The target is a DUF1993 domain-containing protein from an Acetobacteraceae bacterium: MSMSMYQASVPLFTQLLGGMKGTLAKAKAHAEAKNIEASALLEDRLFPDMFKLSRQVQQATDMACGVARLAGVDVPSLPTAAASFDDMIVRVDAALAFLGGLKAGQIDGSEAKDVTITLRAGPRSFTGQNYLMTWLIPHTTFHITTAYNTLRHRGVEIGKRDFLG

The starting design is a 75-residue minibinder: SLEERLKELDKEKKEMKERFKNIEDVDEVIELLEELFGFEFEFDFEANDMYDYDNDDVIDYFFWKLRKSAEEAAQ

Structure prediction before any mutation:
Amino acid sequence: MSMSMYQASVPLFTQLLGGMKGTLAKAKAHAEAKNIEASALLEDRLFPDMFKLSRQVQQATDMACGVARLAGVDVPSLPTAAASFDDMIVRVDAALAFLGGLKAGQIDGSEAKDVTITLRAGPRSFTGQNYLMTWLIPHTTFHITTAYNTLRHRGVEIGKRDFLG
Amino acid sequence: SLEERLKELDKEKKEMKERFKNIEDVDEVIELLEELFGFEFEFDFEANDMYDYDNDDVIDYFFWKLRKSAEEAAQ
């Protein structure tokens, strides 16, 4: 018994992004209830050398949508507005809609596919399996967790159930 | 006082974000900050070899270091 490349990617990212959407909705409600400017949370950093919350959400959605390279389709252009929790939720919904349109037949069989991405330091290449297991999954999880932790640290009433979706 | 200095730094940070918002090259922002404040720093932002970052990342990091320096000087 082995797990398909599709089953290891799209259902996982769909669940995690769904969890992040829920935590963002609770953060919005928290800010409204406490009369906190959305920017006070969206521009907050867990530590000064880390991306602000809005960028953590952007990185999470970009990483999850990187599965496009396994499916042989263009990486989607996600909404760029980042000034409100609604902007963040619109972006997450766009990423979820993209994932929901993918089919197992597009992704299964990509284990040995050559994948090259462009980093600030230059190009980096993977097999499809290594791209998924060592790059997409760890990075998507990191940014979603960091977004969760940034909000939780500021007192938003979210927990593990919210994170898991 | 230290408290007054830290409030002044917060004001200066906001001013620098507005002043530099149209500069495209983050290395230029680094050079300008070092020159204006007489404070040299190494921009050691985690994952800077993997991701692009913007002027606000640099400015926030610079003022964090400058704030730490002021706190250390006050003991």
């Amino acid at each position: 018994m082995s797990m398909s490349m599709y089953q290891a990617s799209v259902p996982l990212f769909t669940q995690l992004l769904g969890g992040m959407k829920g935590t963002l909705a609770k953060a919005k409600a928290h800010a409204e209830a406490k009369n906190i400017e959305a920017s006070a949370l969206l521009e907050d950093r867990l530590f000064p050398d880390m991306f602000k919350l809005s960028r953590q959400v952007q990185q999470a959605t970009d990483m999850a949508c990187g599965v496009a390279r396994l499916a042989g389709v263009d990486v989607p252009s996600l909404p760029t507005a980042a000034a409100s929790f609604d902007d963040m939720i619109v972006r997450v919904d766009a990423a979820l809609a993209f994932l929901g349109g993918l089919k197992a037949g597009q992704i299964d069989g990509s284990e040995a596919k050559d994948v090259t991405i462009t980093l600030r330091a230059g190009p980096r290449s993977f097999t499809g399996q290594n791209y998924l297991m060592t790059w997409l999954i760890p990075h998507t999880t990191f940014h979603i967790t960091t977004a969760y932790n940034t909000l939780r640290h500021r007192g938003v009433e979210i927990g593990k159930r919210d994170f898991l979706g | 006082s230290l408290e007054e200095r830290l409030k002044e730094l917060d004001k200066e940070k906001k001013e620098m974000k507005e002043r530099f918002k149209n500069i495209e090259d983050v290395d230029e922002v680094i050079e300008l900050l070092e020159e204006l404040f007489g404070f040299e720093f190494e921009f050691d932002f985690e994952a800077n070899d993997m991701y692009d970052y913007d002027n606000d990342d640099v400015i926030d990091y610079f003022f964090w270091k400058l704030r730490k320096s002021a706190e250390e000087a006050a003991q």

The site combines a target loop running from Arg45 to Lys52, a second loop bearing Leu119, Arg120 and Ala121, and helical surfaces that include Gln59, Met63, Trp135 and His139. The binder meets it with a loop, around residues 45 to 53, and with its third helix. All structures and changes in binding described here are computed, and none has been tested by experiment. Each round mutates the parent sequence, meaning the best design so far.

## Round 1

Glu46Asn/Met50Asp/Tyr53Arg comes out far behind in the prediction, with no reliable placement on the target. In the parent sequence, binder Met50 rests against target Trp135 and His139, and binder Tyr53 against target Arg120. Putting a carboxylate beside those rings and an arginine beside another arginine could both be costly, but the effects cannot be separated.

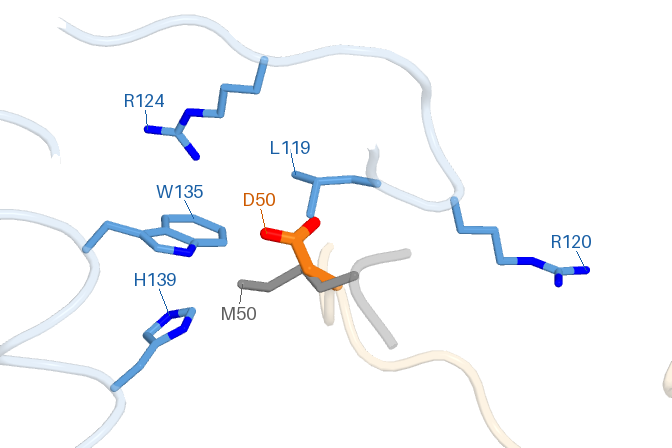
Met50Asp, with the old side chain in gray, the new one in orange, and target residues including Trp135 and His139 in blue. The close-ups each come from a single predicted structure, whose polar contacts are dashed; the discussion ignores those that don't recur across predictions.

## Round 2

Asp49Ile is predicted to bind worse. Binder Asp49 makes a main-chain hydrogen bond with target Ala121, whereas isoleucine finds no lasting partner. The binder shifts, and its Phe45 leaves target Asp49, Met50 and Phe51. A branched, nonpolar residue may favor a different loop shape, disturbing contacts several positions away.

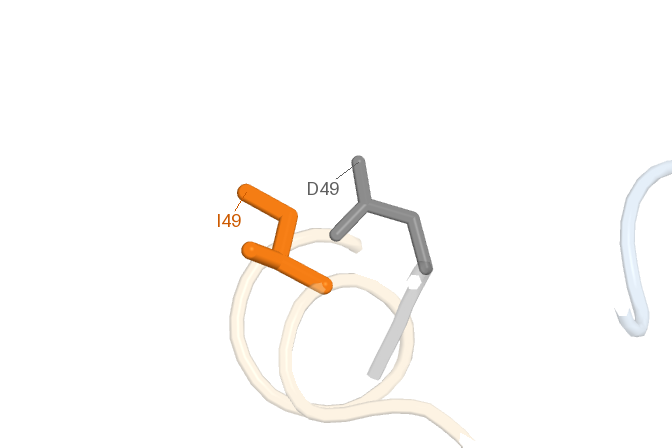
Asp49Ile, with the old binder superimposed on the new pose.

## Round 3

With Phe45Tyr, computed binding goes down. The binder's phenylalanine lies against target Asp49, Met50 and Phe51, but tyrosine instead hydrogen-bonds to target Arg120 in an altered pose. Binder Met50 and Tyr51 lose some of their packing as well. The added hydroxyl may be poorly accommodated where the plain ring sits.

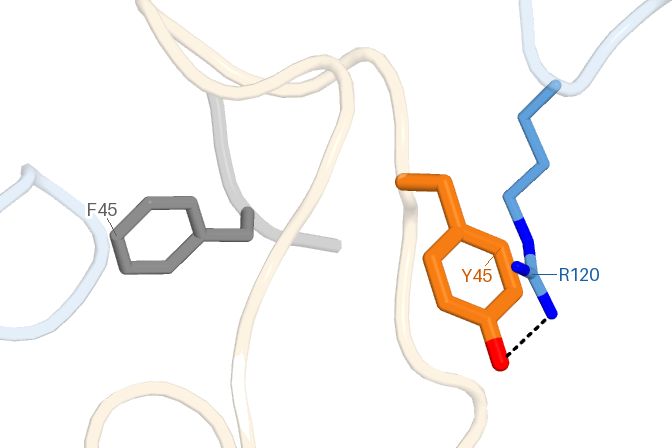
Phe45Tyr beside target Arg120, with the old binder overlaid on the new pose.

## Round 4

Met50Trp brings a predicted loss. The binder's flexible methionine fits against target Trp135 and His139, while tryptophan holds no consistent contact. Its rigid double ring is probably too bulky here, and extra nonpolar surface helps only if it can be buried.

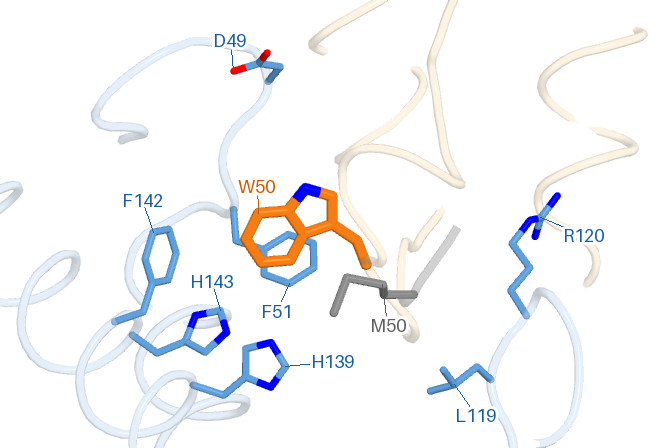
Met50Trp among target residues including Phe51, His139 and Phe142.

## Round 5

Predicted affinity falls sharply with Asp57Glu. On the binder's third helix, Asp57 forms a salt bridge with target Arg45 and touches target Phe51; the variant cannot be placed with confidence. Glutamate keeps the charge and adds just one methylene group, which suggests that the reach of the side chain is critical.

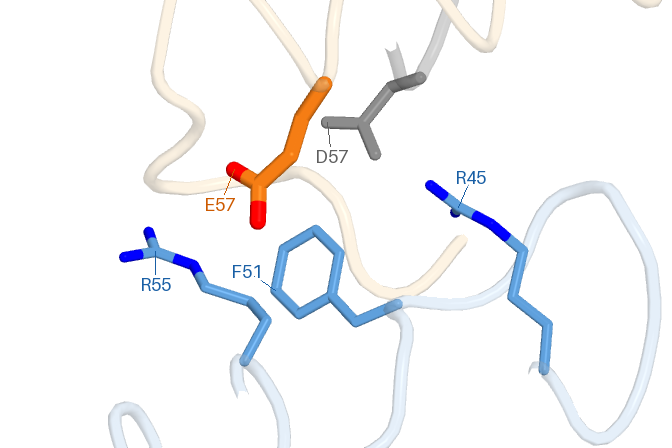
Asp57Glu with target Arg45, Phe51 and Arg55.

## Round 6

Lys7Glu/Asp44Tyr/Met50Tyr comes out behind in the prediction. Binder Tyr50 retains the contacts with target Trp135 and His139 and adds Leu119, while binder positions 7 and 44 have no stable partner before or after. These contacts do not explain the loss.

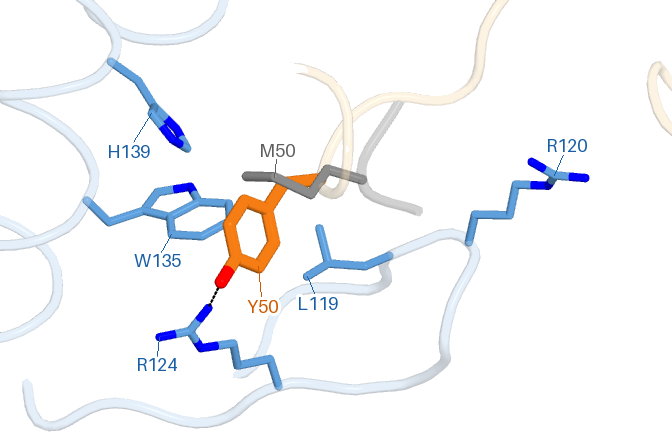
Met50Tyr with target Leu119, Trp135 and His139.

## Round 7

Trp64Ala gives a large predicted loss. Binder Trp64, on the third helix, covers target Phe47 and Pro48, and without it no dependable complex emerges. An indole offers a broad face to phenylalanine and proline rings, and alanine's methyl group presumably cannot replace it.

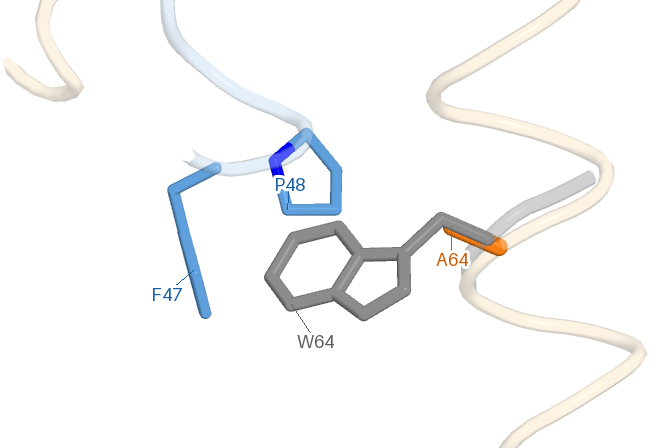
Trp64Ala near target Phe47 and Pro48, with the variant overlaid on the earlier pose.

## Round 8

Glu34Lys/Ala47Asp/Met50Tyr is predicted to bind better and becomes the parent sequence. Binder Tyr50 lies against target Leu119 and Trp135, and the backbones of binder residues 49 and 50 both hydrogen-bond to that of target Arg120. Binder Asp47 grazes target Phe51 and His143, while Lys34, on the binder's second helix, makes no lasting contact. Closer pairing of the two loops may account for the gain. Met50Tyr also appears in the losing variant of round 6, however, and cannot take the credit alone.

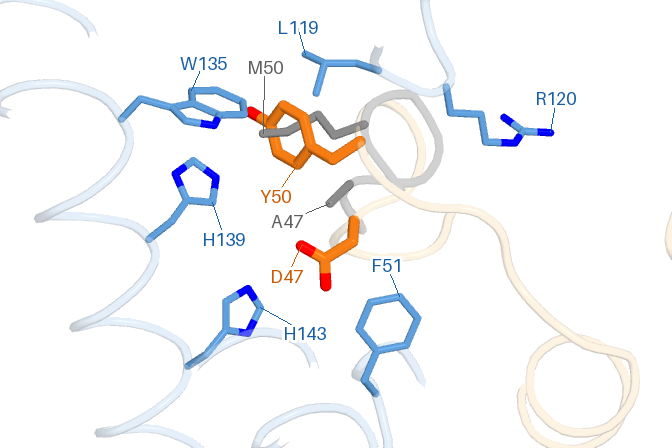
Met50Tyr and Ala47Asp with target Phe51, Leu119, Arg120, Trp135 and His143.

## Round 9

Computed binding goes down with Asp49Glu. The binder's aspartate pairs with the backbone of both target Arg120 and Ala121 and nestles against the latter. Glutamate keeps only the hydrogen bond to Ala121. Because these bonds involve the main chain, the side chain probably acts indirectly, through the shape of the loop.

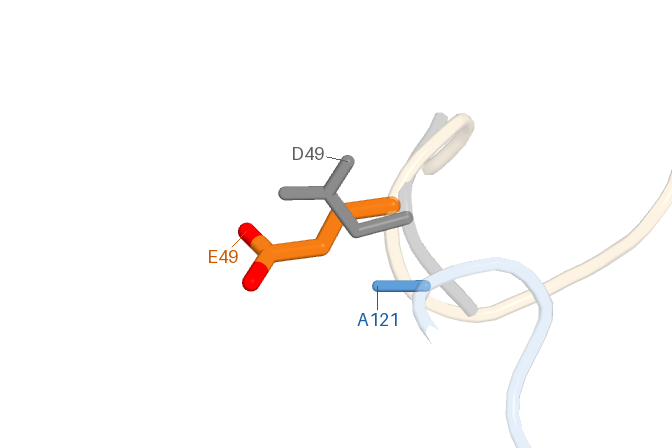
Asp49Glu beside target Ala121.

## Round 10

Lys7Glu/Asp44Tyr/Asp49Glu is predicted to bind worse. Binder Tyr44 makes fuller contact with target Asp49, but binder Glu49 again lacks the bond to target Arg120, and binder Asp57 parts from target Phe51. Binder position 7 remains uninvolved. The result resembles that of Asp49Glu alone, with no rescue by the added mutations.

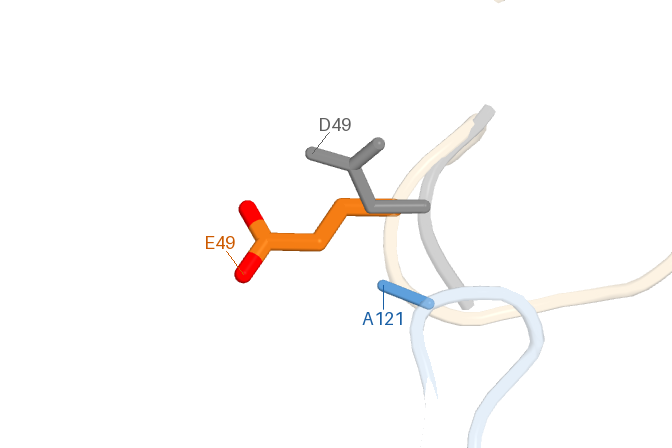
Asp49Glu in the triple mutant, with target Ala121.

## Round 11

With Tyr51Thr/Asp57Leu/Tyr61Ser, predicted affinity falls steeply, and the binder's position becomes uncertain. The mutations remove the binder ring that meets target Phe51, Gln59 and Met63, the charge that pairs with target Arg45, and the ring beside target Asp49. Any of these could matter, and round 5 has already shown position 57 to be sensitive.

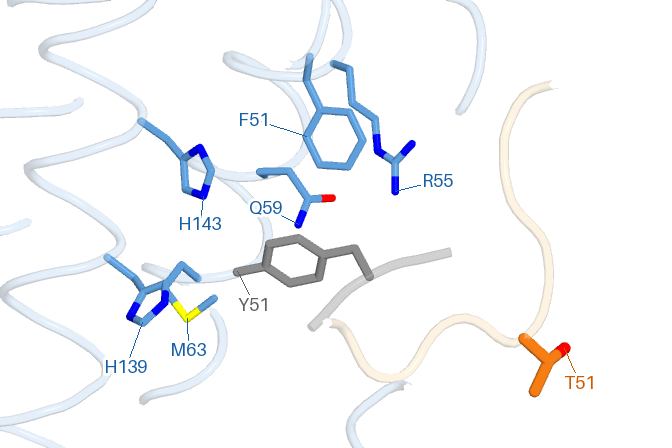
Tyr51Thr near target Phe51, Gln59 and Met63, with the variant superimposed on the earlier pose.

## Round 12

Phe45Trp/Glu46Asp/Tyr50Phe produces a predicted loss. Both new aromatic residues keep the packing partners of the old ones. However, binder residue 46 loses its backbone bond to target Asp49 and its contact with target Met50, and binder residue 50 loses its backbone bond to target Arg120. Weaker main-chain pairing is a plausible cause, though no single mutation can be blamed.

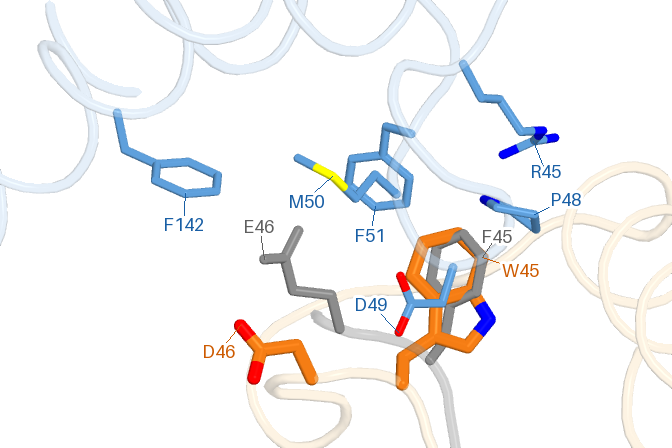
Phe45Trp and Glu46Asp with target Asp49, Met50, Phe51 and Phe142.

## Round 13

Asp44Tyr on its own comes out far behind in the prediction. The binder's aspartate only brushes target Asp49, whereas tyrosine settles against it, and binder Tyr61 gains contact with target Pro48. Nothing in these changes accounts for the drop: more contact need not mean better computed binding.

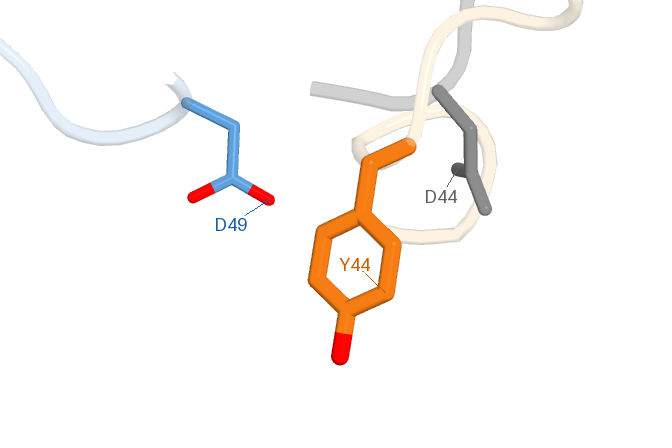
Asp44Tyr beside target Asp49.

## Round 14

Predicted affinity falls with Asn48Tyr. Binder Asn48 has a backbone hydrogen bond to target Arg120, which disappears with tyrosine. The binder moves, separating its Phe45 from target Met50 and Phe51 and breaking the bond between its Glu46 and target Asp49. A large ring may not fit this stretch of loop in the original pose.

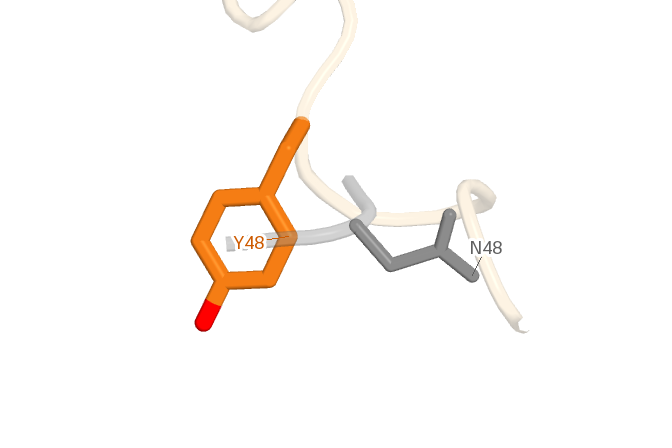
Asn48Tyr, with the old binder aligned to the new pose.

## Round 15

Asp44Tyr/Asn48Ala/Asp49Glu comes out ahead in the prediction, and all three mutations enter the parent sequence. Binder Ala48 preserves the backbone bond to target Arg120, although binder Glu49 bonds only to target Ala121. Elsewhere in the binder, Tyr50 reaches target His139, Asp52 gains a salt bridge with target Arg120, and Asp57 loses touch with target Phe51.

Asp44Tyr and Asp49Glu each lose when made alone, so the effects appear to depend on context. A small residue at 48 may let the loop accommodate them, but Asn48Ala is not tested separately.

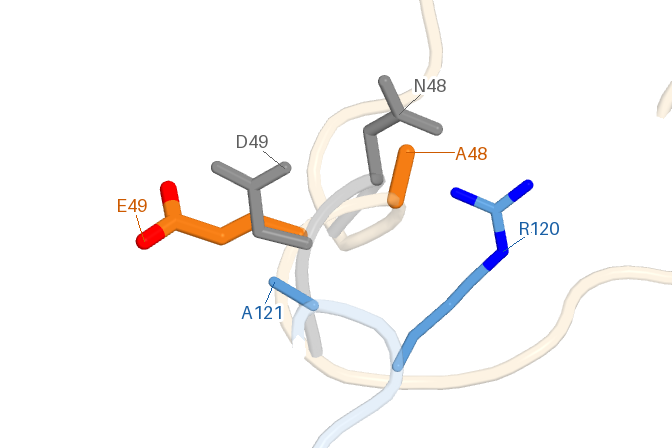
Asp49Glu and Asn48Ala with target Arg120 and Ala121.

## Round 16

Glu49Pro/Tyr50Asp/Asp52Lys is predicted to bind much worse. Binder Pro49, which has no amide hydrogen and constrains the chain, loses the bond to target Ala121. Binder Asp50 keeps its backbone bond and touches target Leu119, but gives up Trp135 and His139. Binder Lys52 cannot form the salt bridge with target Arg120. Each change may contribute.

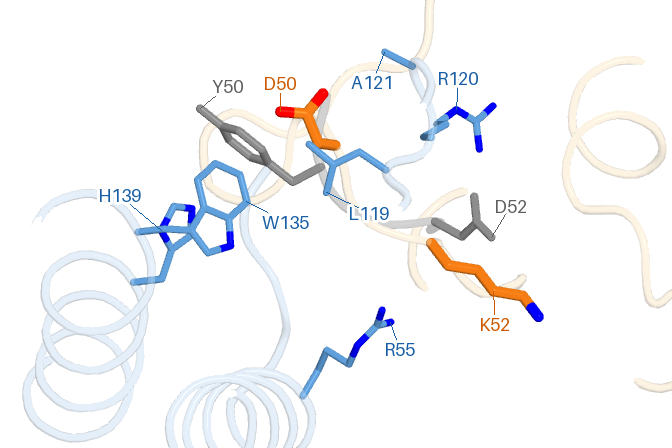
Tyr50Asp and Asp52Lys with target Arg55, Leu119, Arg120 and Trp135.

## Round 17

With Ala48Ser/Asp52Lys/Asp54Asn, computed binding goes down sharply, and no trustworthy pose is found. In the parent sequence, binder Asp52 contacts target Arg55 and Arg120, so a lysine there could be repelled. Binder Asp54 has no regular partner, but replacing it removes further negative charge. This is the second large loss involving Asp52Lys, both times alongside other mutations.

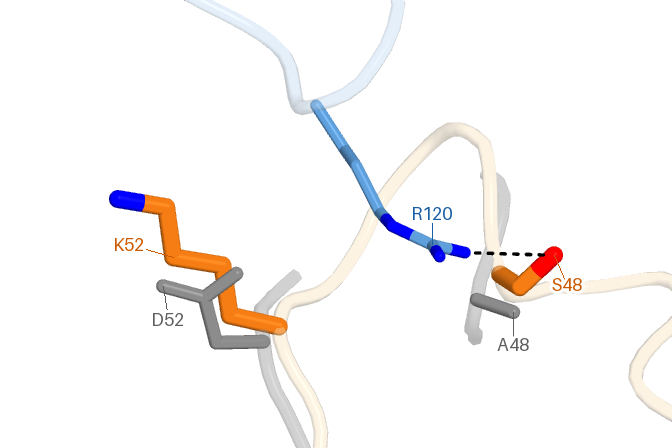
Asp52Lys and Ala48Ser with target Arg120.

## Round 18

Asp52Gly yields a predicted gain and is carried forward. Glycine gives up the salt bridge with target Arg120 and the backbone bond to target Arg55, and itself only skims the surface. Its binder neighbor Tyr51 leaves target Phe51 for Leu119 and Trp135, hydrogen-bonding to the latter. Binder Tyr61 adds target Pro48, while binder Tyr50 releases target His139. Glycine allows backbone angles that other residues resist, and the resulting fit of Tyr51 may be worth more than the lost salt bridge.

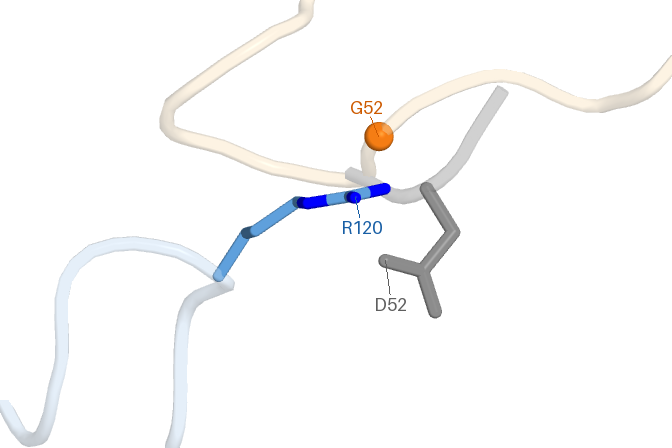
Asp52Gly beside target Arg120.

## Round 19

Phe45Val/Glu46Asn/Tyr51His causes a large predicted loss. Binder Val45 reaches only target Phe51, leaving Asp49 and Met50. Binder Asn46 hydrogen-bonds to target Asp49 but no longer lies against target Met50 and Phe142. Binder His51 meets target Phe51 and Gln59 while losing Met63, Leu119 and Trp135. Backbone bonds to the target's Arg120–Ala121 loop also break. Together, the smaller side chains probably leave too much of the site unfilled.

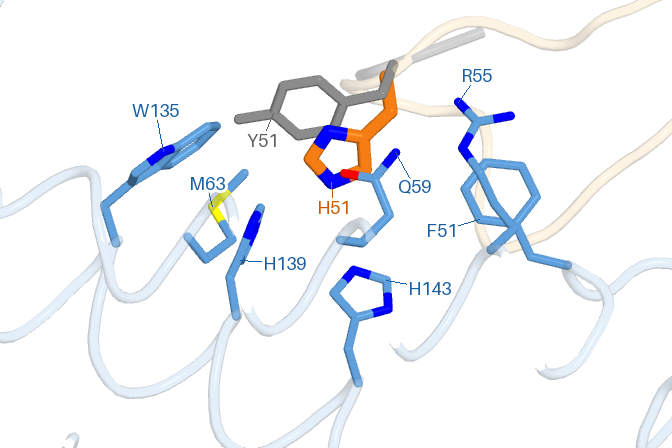
Tyr51His with target Phe51, Gln59, Met63 and Trp135.

## The resulting design

The best design is that of round 18, which is predicted to bind far better than the start: SLEERLKELDKEKKEMKERFKNIEDVDEVIELLKELFGFEFEFYFEDAEYYGYDNDDVIDYFFWKLRKSAEEAAQ

It carries Glu34Lys/Asp44Tyr/Ala47Asp/Asn48Ala/Asp49Glu/Met50Tyr/Asp52Gly, and its interface is modeled with confidence.

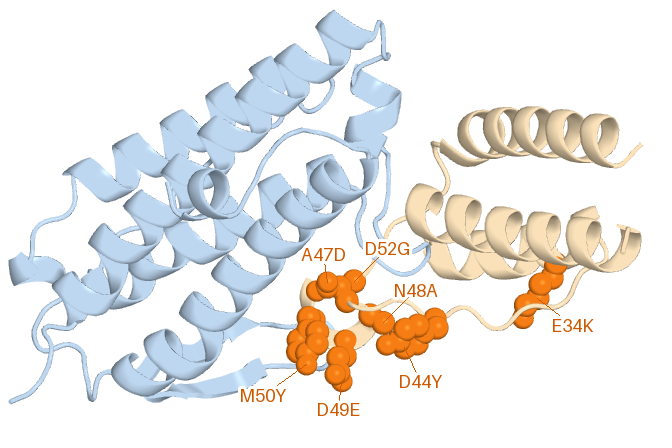
The final complex, with the target in pale blue, the binder in pale orange, and side chains that differ from the start as orange spheres.

Against this target, the predictions favor a binder loop that combines aromatic packing with main-chain pairing. Binder Phe45 covers target Asp49, Met50 and Phe51; binder Tyr50 meets target Trp135; and binder Tyr51 spans target Gln59, Met63, Leu119 and Trp135. Backbone bonds join binder Glu46 to target Asp49, and binder residues 49 and 50 to the target's Arg120–Ala121 loop. Glycine suits binder position 52, while Tyr44 and Glu49 are favored only in combination with Ala48.

On the binder's third helix, the favored arrangement has aspartates at 57 and 60 facing target Arg45, and aromatic rings at 61 and 64 over target Phe47, Pro48 and Asp49. The evidence is strongest for Asp57 and Trp64, each tested alone; the role of Asp60 rests on contacts only.

The predictions argue against lengthening binder Asp57, trimming Trp64, adding a hydroxyl at 45, and placing tyrosine at 48, isoleucine at 49 or tryptophan at 50. Less certainly, because the mutations come in groups, they also disfavor aspartate at 50, lysine at 52, and smaller side chains at 45 and 51.